Interviewer: The starting design is an antibody Fv against a HIT domain-containing protein from Candidatus Saccharibacteria.

The target sequence: MDTRRPNGIGKKYEKYAKNKKHEGEDYNFYDRAMLDNSVIEKFEHFVLVENLFPYQIWDGFEAEKHLLLIPKRFTDTISNFSPAEREEYFEILSKYEAQGFSIYARAAQNVRKTVKHQHTHLIIPNYNRRVHLLFNVTNKILWWRNFSK

The starting Fv: VH: DVQLQESGPSLVKPSQTLSLTCSVTGDSITDYYWSWIRKFPGNRLEYMGYVASDGRTLYNPSLKSRISITRDTSKNQYYLDLNSVTTEDTATYYCANPALNYWGQGTLVTVSA VL: DIVLTQSPATLSVTPGNSVSLSCRASQSIGQRLHWYQQKSHESPRLLIKFASQRLSGIPSRFSGSGSGTDFTLSINSVETEDFGMYFCQQSIRMIPTFGGGTKLEIK

The predicted pose of the binder on its target:
Amino acid sequence: MDTRRPNGIGKKYEKYAKNKKHEGEDYNFYDRAMLDNSVIEKFEHFVLVENLFPYQIWDGFEAEKHLLLIPKRFTDTISNFSPAEREEYFEILSKYEAQGFSIYARAAQNVRKTVKHQHTHLIIPNYNRRVHLLFNVTNKILWWRNFSK
Amino acid sequence: DVQLQESGPSLVKPSQTLSLTCSVTGDSITDYYWSWIRKFPGNRLEYMGYVASDGRTLYNPSLKSRISITRDTSKNQYYLDLNSVTTEDTATYYCANPALNYWGQGTLVTVSA
Amino acid sequence: DIVLTQSPATLSVTPGNSVSLSCRASQSIGQRLHWYQQKSHESPRLLIKFASQRLSGIPSRFSGSGSGTDFTLSINSVETEDFGMYFCQQSIRMIPTFGGGTKLEIK
């Protein structure tokens, strides 16, 4: 169950992610972004892209904007970044944090990580649009609602 | 606005190398990925491969041992070499950007003895 | 590989009528399905990307729908300039594949 994508987008993403596994361990997310023409900003070692399957809910609020920061070089963890990559990564994160983006990257061992190529989520929630989910004992979503505050 | 134009021979003999040039105007080829696609008689389209902005390539596995895509950034051109051609390689060849929304006009290459 | 099956192979229509063209994928491709038009002696022209996103400059009579395995290109009130070949293309793989095409011809 994907509580971050409750409006059926999670099912579409699960189908999409399942098909990506047929492309093997060498799947290059930077190449995918370039082939999709989804890059909105290029840096020396990274690209910033719009997420095709954005989260709709983040930290109990509607998500307003959801970007992905992707290294050009294939690597699976931030610990594998070169010194130059680490420096630029921090500069980019600082720039977007200053604009209100929250920063999230799944660990390699996270079972929800569907793309091995390292990527960092940059998300701005709409803090005036709180969202609640109600579940029953079988973890089925009974209803959800946003509140303007 | 970006324009692409294919050039090269219209007739190639079997066992030779088919070599084509794509000339790009309106933008630099070093900023983007660039593709080759071909259309066989009978309207079947086949994506052949691309060259990335950093020079890396990816080829259709059906062509992997025979295909080479290269570029010359000083001429703003990229190239297709297809080795050891047969009559089954007769097709109209297109260059295109990877999103496939800018295509060249196509060039028919006939492979015959 | 992902096989895209287009139907019908040929579709005859009188201008002014509406038509629907089908593309079926051998496995789910989400919304990574794109539609092209190719008129005689011309290069393919991208009409619809990501199943339903019409490109700028494409007439509003063209629309796309579907997700997963079943996709439809609809042309409302076909005009004489619309006759030609129509192809679907998947981009879920790094090396895309195309459908076999539907020929739209005058009845």

How does it sit?

Designer: All structures and outcomes here are computed predictions, untested by experiment. Numbering is sequential along each chain; H: and L: mark the binder's heavy and light chains, and unprefixed residues are the target's.

The Fv centres on a helical stretch from Tyr30 to Asp36. H:Tyr33 and H:Arg56 engage Asp31, while H:Tyr33, H:Tyr50, H:Pro98 and L:Met94 gather around hydrophobic Leu35. The light chain also reaches Tyr16, Asn19, Glu23, Arg32 and Asp36.

Interviewer: Round one combines H:p.Tyr50Arg and H:p.Ala99Ile. The tyrosine rests against Leu35, the alanine against Asn37. Is this predicted to be an improvement?

Designer: No, a large step backward, with no reliably placed complex. A charge beside Leu35 or crowding near Asn37 could be responsible. The starting design remains the parent sequence, the best so far.

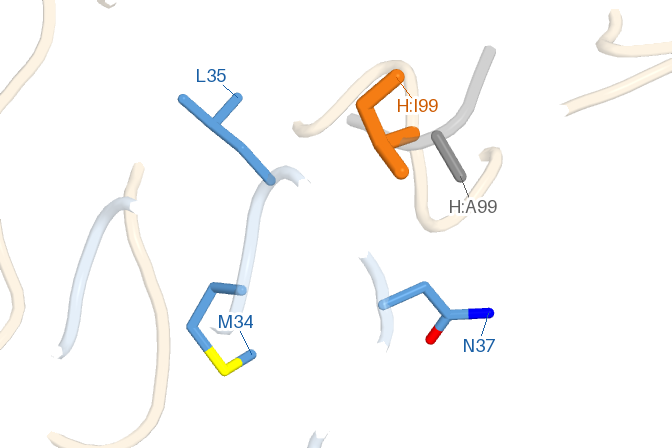
H:p.Ala99Ile beside Met34, Leu35 and Asn37, with the old side chain gray, the new one orange and target residues blue. Throughout, dashed lines are the polar contacts of just the one model drawn; the text counts only contacts that most of the models share.

Interviewer: Next come H:p.Tyr33Asn, L:p.Gln31Asp and L:p.Ser91Asp. H:Tyr33 hydrogen-bonds to Asp31 and covers Met34 and Leu35, L:Gln31 grazes Lys12, and L:Ser91 has a backbone hydrogen bond with Arg32. Is affinity left intact?

Designer: No, predicted affinity drops sharply, and the substitutions are discarded. Without a dependable binding arrangement, I can only suggest that losing the ring or burying a carboxylate is costly.

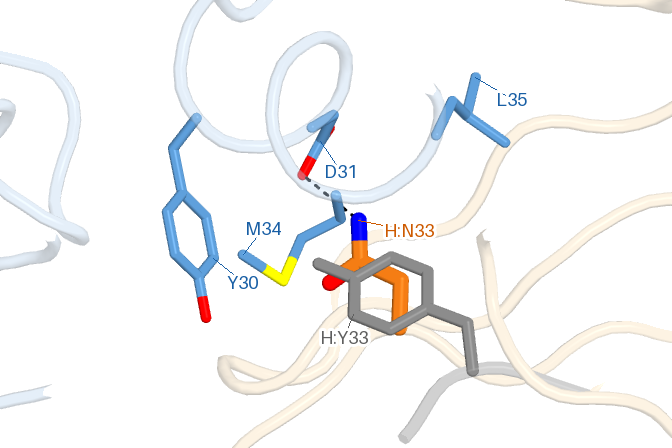
H:p.Tyr33Asn with target Tyr30, Asp31, Met34 and Leu35.

Interviewer: Round three makes H:p.Tyr32Asp and H:p.Tyr33His in CDR-H1. H:Tyr32 has no lasting target contact, while H:Tyr33 holds Asp31, Met34 and Leu35. Assess whether this damages binding.

Designer: It doesn't; predicted binding improves, and this becomes the parent sequence. H:Asp32 touches Met34 and forms a salt bridge with Lys42. H:His33 keeps the Asp31 hydrogen bond and lies against Tyr30 and Met34. L:Ile92 leaves Tyr16 and gains a backbone hydrogen bond with Arg32, while L:Arg93 loses its hydrogen bonds to Asn19 and Glu23. A compact polar ring and an acid near lysine both plausibly fit, but neither can be credited alone.

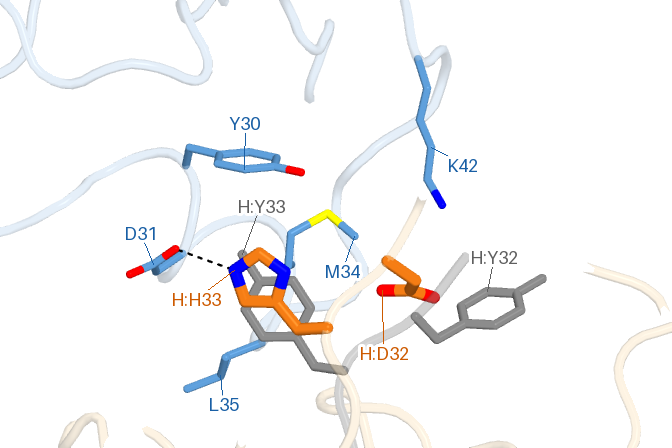
H:p.Tyr33His and H:p.Tyr32Asp with target Tyr30, Asp31, Met34, Leu35 and Lys42.

Interviewer: Now H:p.Asp31Pro, H:p.Ala52Asp and H:p.Arg56Gly. H:Asp31 makes a backbone hydrogen bond with Lys42. H:Ala52 just brushes the target's Asp31, with which H:Arg56 forms a salt bridge. What is the expected outcome?

Designer: Probably greatly diminished binding, so the parent sequence stays. No trustworthy complex emerges. Removing a positive partner and adding an acid may repel the target's Asp31, and proline may distort CDR-H1.

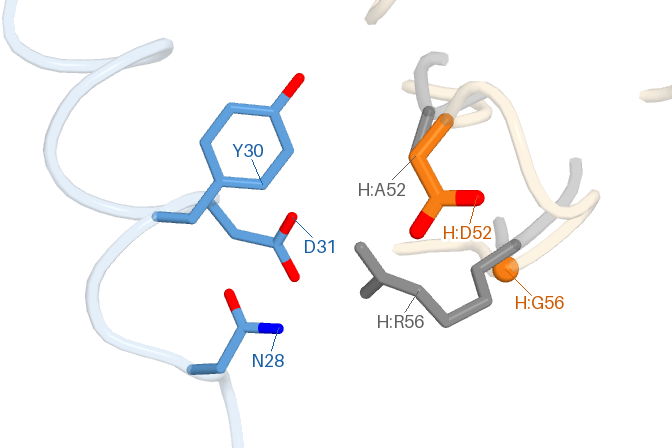
H:p.Arg56Gly and H:p.Ala52Asp with target Asn28, Tyr30 and Asp31.

Interviewer: H:p.Ser53Asp replaces a CDR-H2 serine that hydrogen-bonds to Tyr30. Is that favourable?

Designer: About neutral in the prediction, and it isn't kept. Aspartate retains the bond and adds packing against Tyr30. L:Arg93 gains a backbone hydrogen bond with Arg32 and L:Met94 meets Tyr27, but H:Asp32 loses its Lys42 salt bridge. These shifts may cancel.

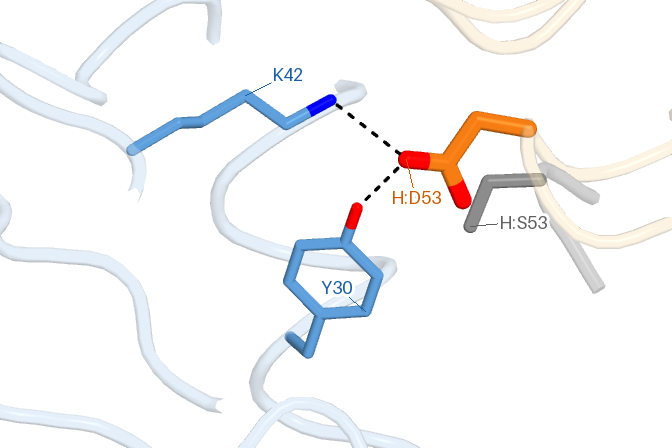
H:p.Ser53Asp with target Tyr30 and Lys42.

Interviewer: Round six is H:p.Pro98Leu, in CDR-H3, where proline sits against Met34 and Leu35. Is it predicted to improve on the parent sequence?

Designer: Yes, an improvement, and it is carried forward. Leucine touches the same pair, and L:Ser91 now meets Leu35. A larger hydrophobic side chain probably fills this patch better, although the H:Asp32 salt bridge to Lys42 and an L:Phe50 contact with Leu52 disappear.

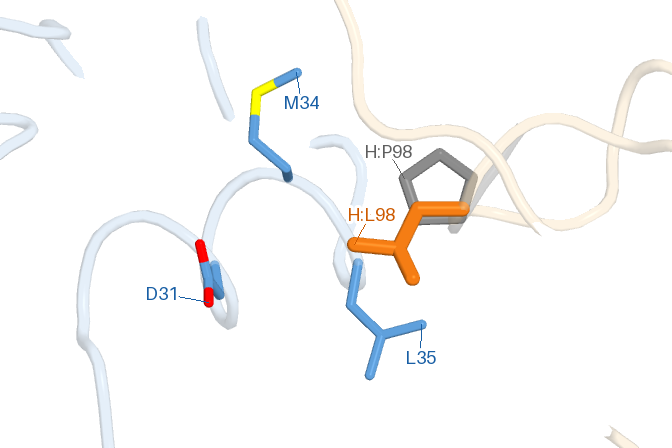
H:p.Pro98Leu with target Asp31, Met34 and Leu35.

Interviewer: L:p.Met94Val changes a CDR-L3 methionine lying across Asp31, Arg32 and Leu35. Does affinity stay intact?

Designer: No, modelled affinity drops, so methionine stays. Valine only skims Arg32 and Leu35, and H:Tyr50 loses its packing against Asp31. The short, branched side chain apparently lacks the reach to cover this helix.

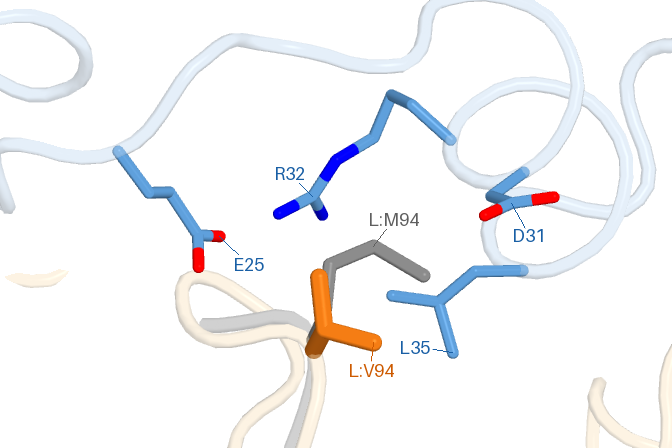
L:p.Met94Val with target Glu25, Asp31, Arg32 and Leu35.

Interviewer: Round eight joins H:p.Leu98Ile, L:p.Ser91Thr and L:p.Ile92Val. H:Leu98 contacts Met34 and Leu35. Both light-chain residues make backbone hydrogen bonds with Arg32, and L:Ser91 also touches Leu35. Do these damage binding?

Designer: They don't; computed binding improves, and all three enter the parent sequence. Their partners are unchanged, so the contacts don't explain the gain. Subtler shape matching is possible, but no single substitution is isolated.

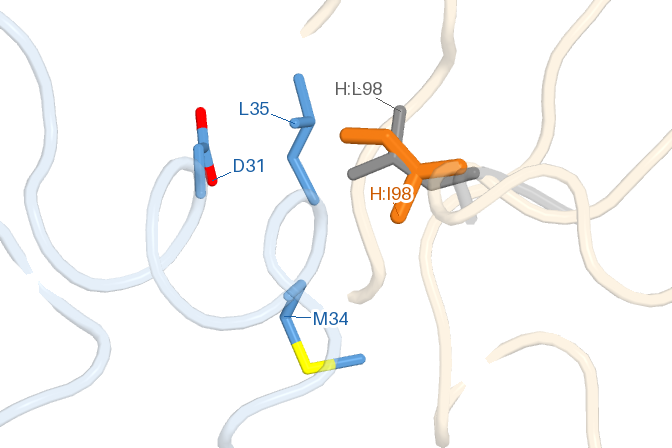
H:p.Leu98Ile with target Asp31, Met34 and Leu35.

Interviewer: Next are L:p.Arg32Tyr and L:p.Val92Leu. L:Arg32 hydrogen-bonds to Tyr16 and pairs with Asp36, but also presses against the target's like-charged Arg32. L:Val92 has a backbone hydrogen bond with that same target arginine. What outcome is expected?

Designer: Probably unchanged binding, and neither is retained. L:Tyr32 lies against Tyr16, Leu52 and Phe53, while L:Leu92 keeps the backbone bond and reaches Asn19. New packing and reduced repulsion may offset the lost salt bridge and hydrogen bond.

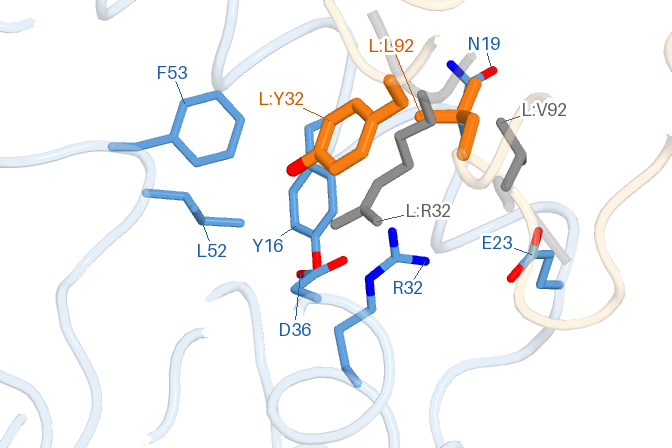
L:p.Arg32Tyr and L:p.Val92Leu with target Tyr16, Asn19, Arg32, Asp36, Leu52 and Phe53.

Interviewer: Round ten is H:p.Tyr50Lys. This CDR-H2 tyrosine now leans on Asp31 and hydrogen-bonds to it. Is the change favourable?

Designer: No, it is predicted to be strongly unfavourable, and tyrosine stays. The Fv can't be placed with confidence. Lysine might seem a natural partner for aspartate, but the earlier variant with arginine here also fares badly, albeit with a second substitution. I infer that a flexible positive side chain can't replace the ring's shape and positioned hydroxyl.

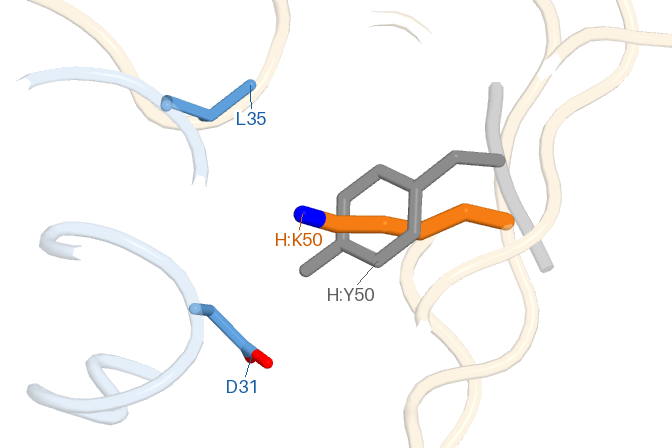
H:p.Tyr50Lys with target Asp31 and Leu35.

Interviewer: L:p.Val92Phe replaces the valine whose backbone bonds with Arg32. Is it predicted to beat the parent sequence?

Designer: No, roughly equal, so valine remains. Phenylalanine keeps that bond, adds a backbone bond with Lys20 and touches Asn19. Extra bulk seems to bring little here, perhaps because the main contribution comes from the backbone.

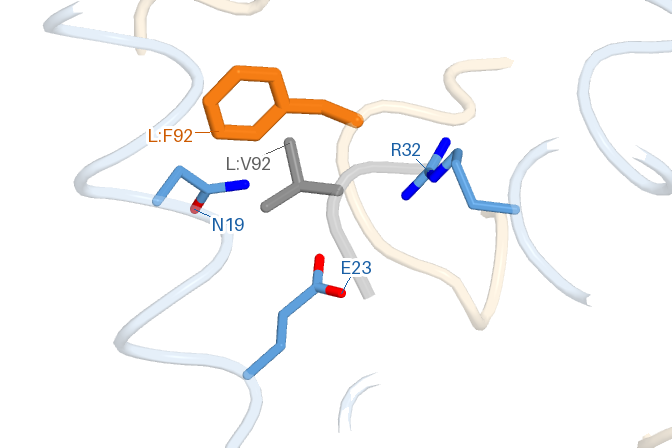
L:p.Val92Phe with target Asn19, Glu23 and Arg32.

Interviewer: Now H:p.His33Ala. The histidine nestles against Tyr30, Asp31 and Met34, with a hydrogen bond to Asp31. Is affinity preserved?

Designer: No, predicted affinity drops, and histidine is kept. Alanine touches only Asp31, without the hydrogen bond, and H:Tyr50 loses its hold on that residue. H:Asp31 trades its Lys42 backbone bond for one with Tyr30 and a salt bridge to Lys72, while H:Asp27 pairs with Lys42. Those outlying gains apparently can't make up for the weakened centre.

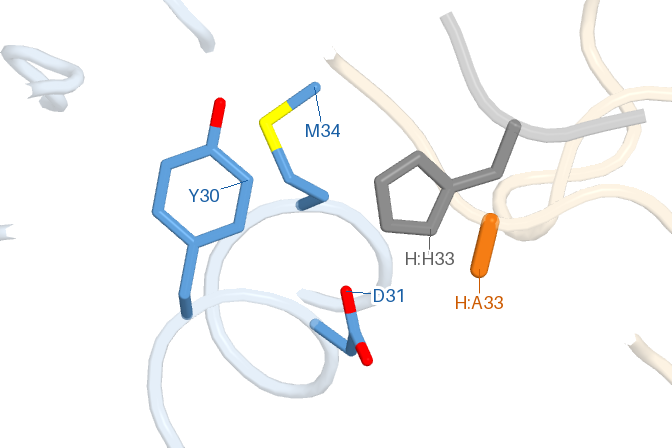
H:p.His33Ala with target Tyr30, Asp31 and Met34.

Interviewer: L:p.Arg93Lys alters a CDR-L3 arginine resting against Glu23. Assess whether it harms binding.

Designer: It doesn't; modelled binding is stable, and the parent sequence stands. Lysine makes only glancing contact with Glu23 and Arg32, suggesting that arginine's packing matters little. Both are positive, so the need for that charge remains untested.

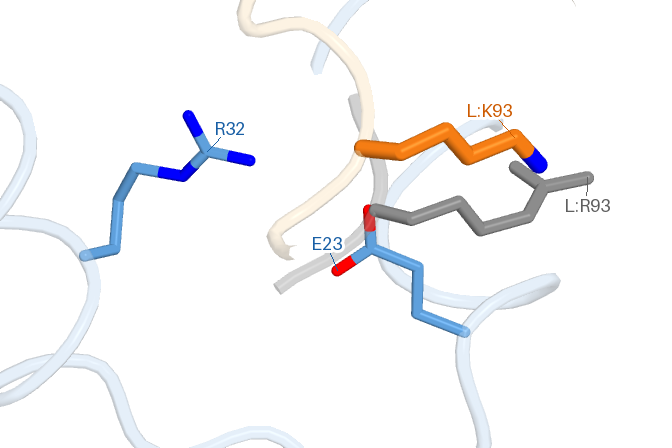
L:p.Arg93Lys with target Glu23 and Arg32.

Interviewer: L:p.Ser28Leu changes a CDR-L1 serine that now scarcely reaches Asn19. What is the expected result?

Designer: Probably unchanged binding, and it isn't adopted. Leucine also only grazes Asn19, so the position seems too peripheral for added hydrophobic surface to help.

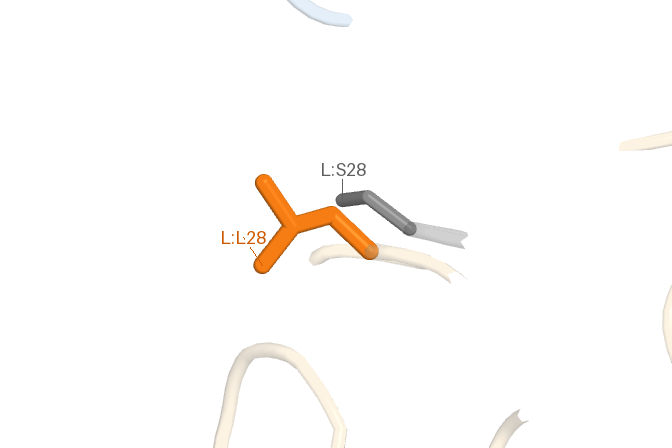
L:p.Ser28Leu, with no target residue near enough to draw.

Interviewer: Which design is best overall?

Designer: The parent sequence from round eight, predicted to bind far better than the start. Relative to that start, it carries H:p.Tyr32Asp, H:p.Tyr33His, H:p.Pro98Ile, L:p.Ser91Thr and L:p.Ile92Val.

Its sequence: VH: DVQLQESGPSLVKPSQTLSLTCSVTGDSITDDHWSWIRKFPGNRLEYMGYVASDGRTLYNPSLKSRISITRDTSKNQYYLDLNSVTTEDTATYYCANIALNYWGQGTLVTVSA VL: DIVLTQSPATLSVTPGNSVSLSCRASQSIGQRLHWYQQKSHESPRLLIKFASQRLSGIPSRFSGSGSGTDFTLSINSVETEDFGMYFCQQTVRMIPTFGGGTKLEIK

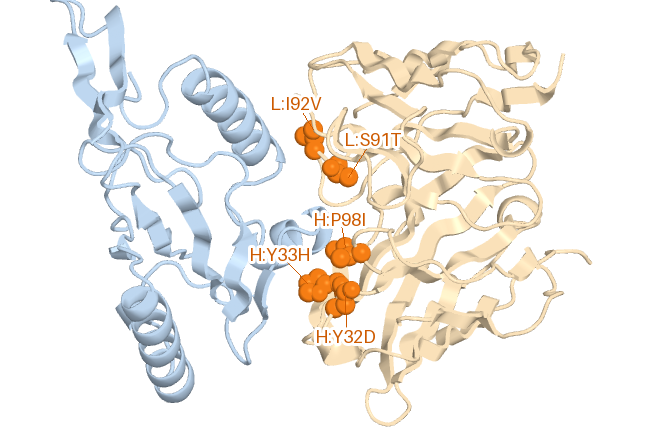
The whole final complex, with the target pale blue, the binder pale orange and side chains that differ from the start as orange spheres.

Interviewer: What does this target want from a binder?

Designer: The predictions favour a close fit around Asp31, Met34 and Leu35. For Asp31, that means hydrogen-bonding rings, H:His33 and H:Tyr50, with H:Arg56 supplying the opposite charge. Met34 and Leu35 suit a substantial aliphatic side chain such as H:Ile98, with the long L:Met94 also covering Leu35. H:Asp32 and L:Thr91 border this patch, and L:Thr91 and L:Val92 hold Arg32 through backbone bonds, though their individual benefits are unresolved.

The predictions argue against trimming H:His33 to alanine, shortening L:Met94 to valine or putting a positive side chain in place of H:Tyr50. Less certainly, they discourage making the surroundings of the target's Asp31 more acidic. Larger side chains at L:Ser28 or L:Val92 appear tolerated but offer no clear predicted gain, so the fit against the central helix comes first.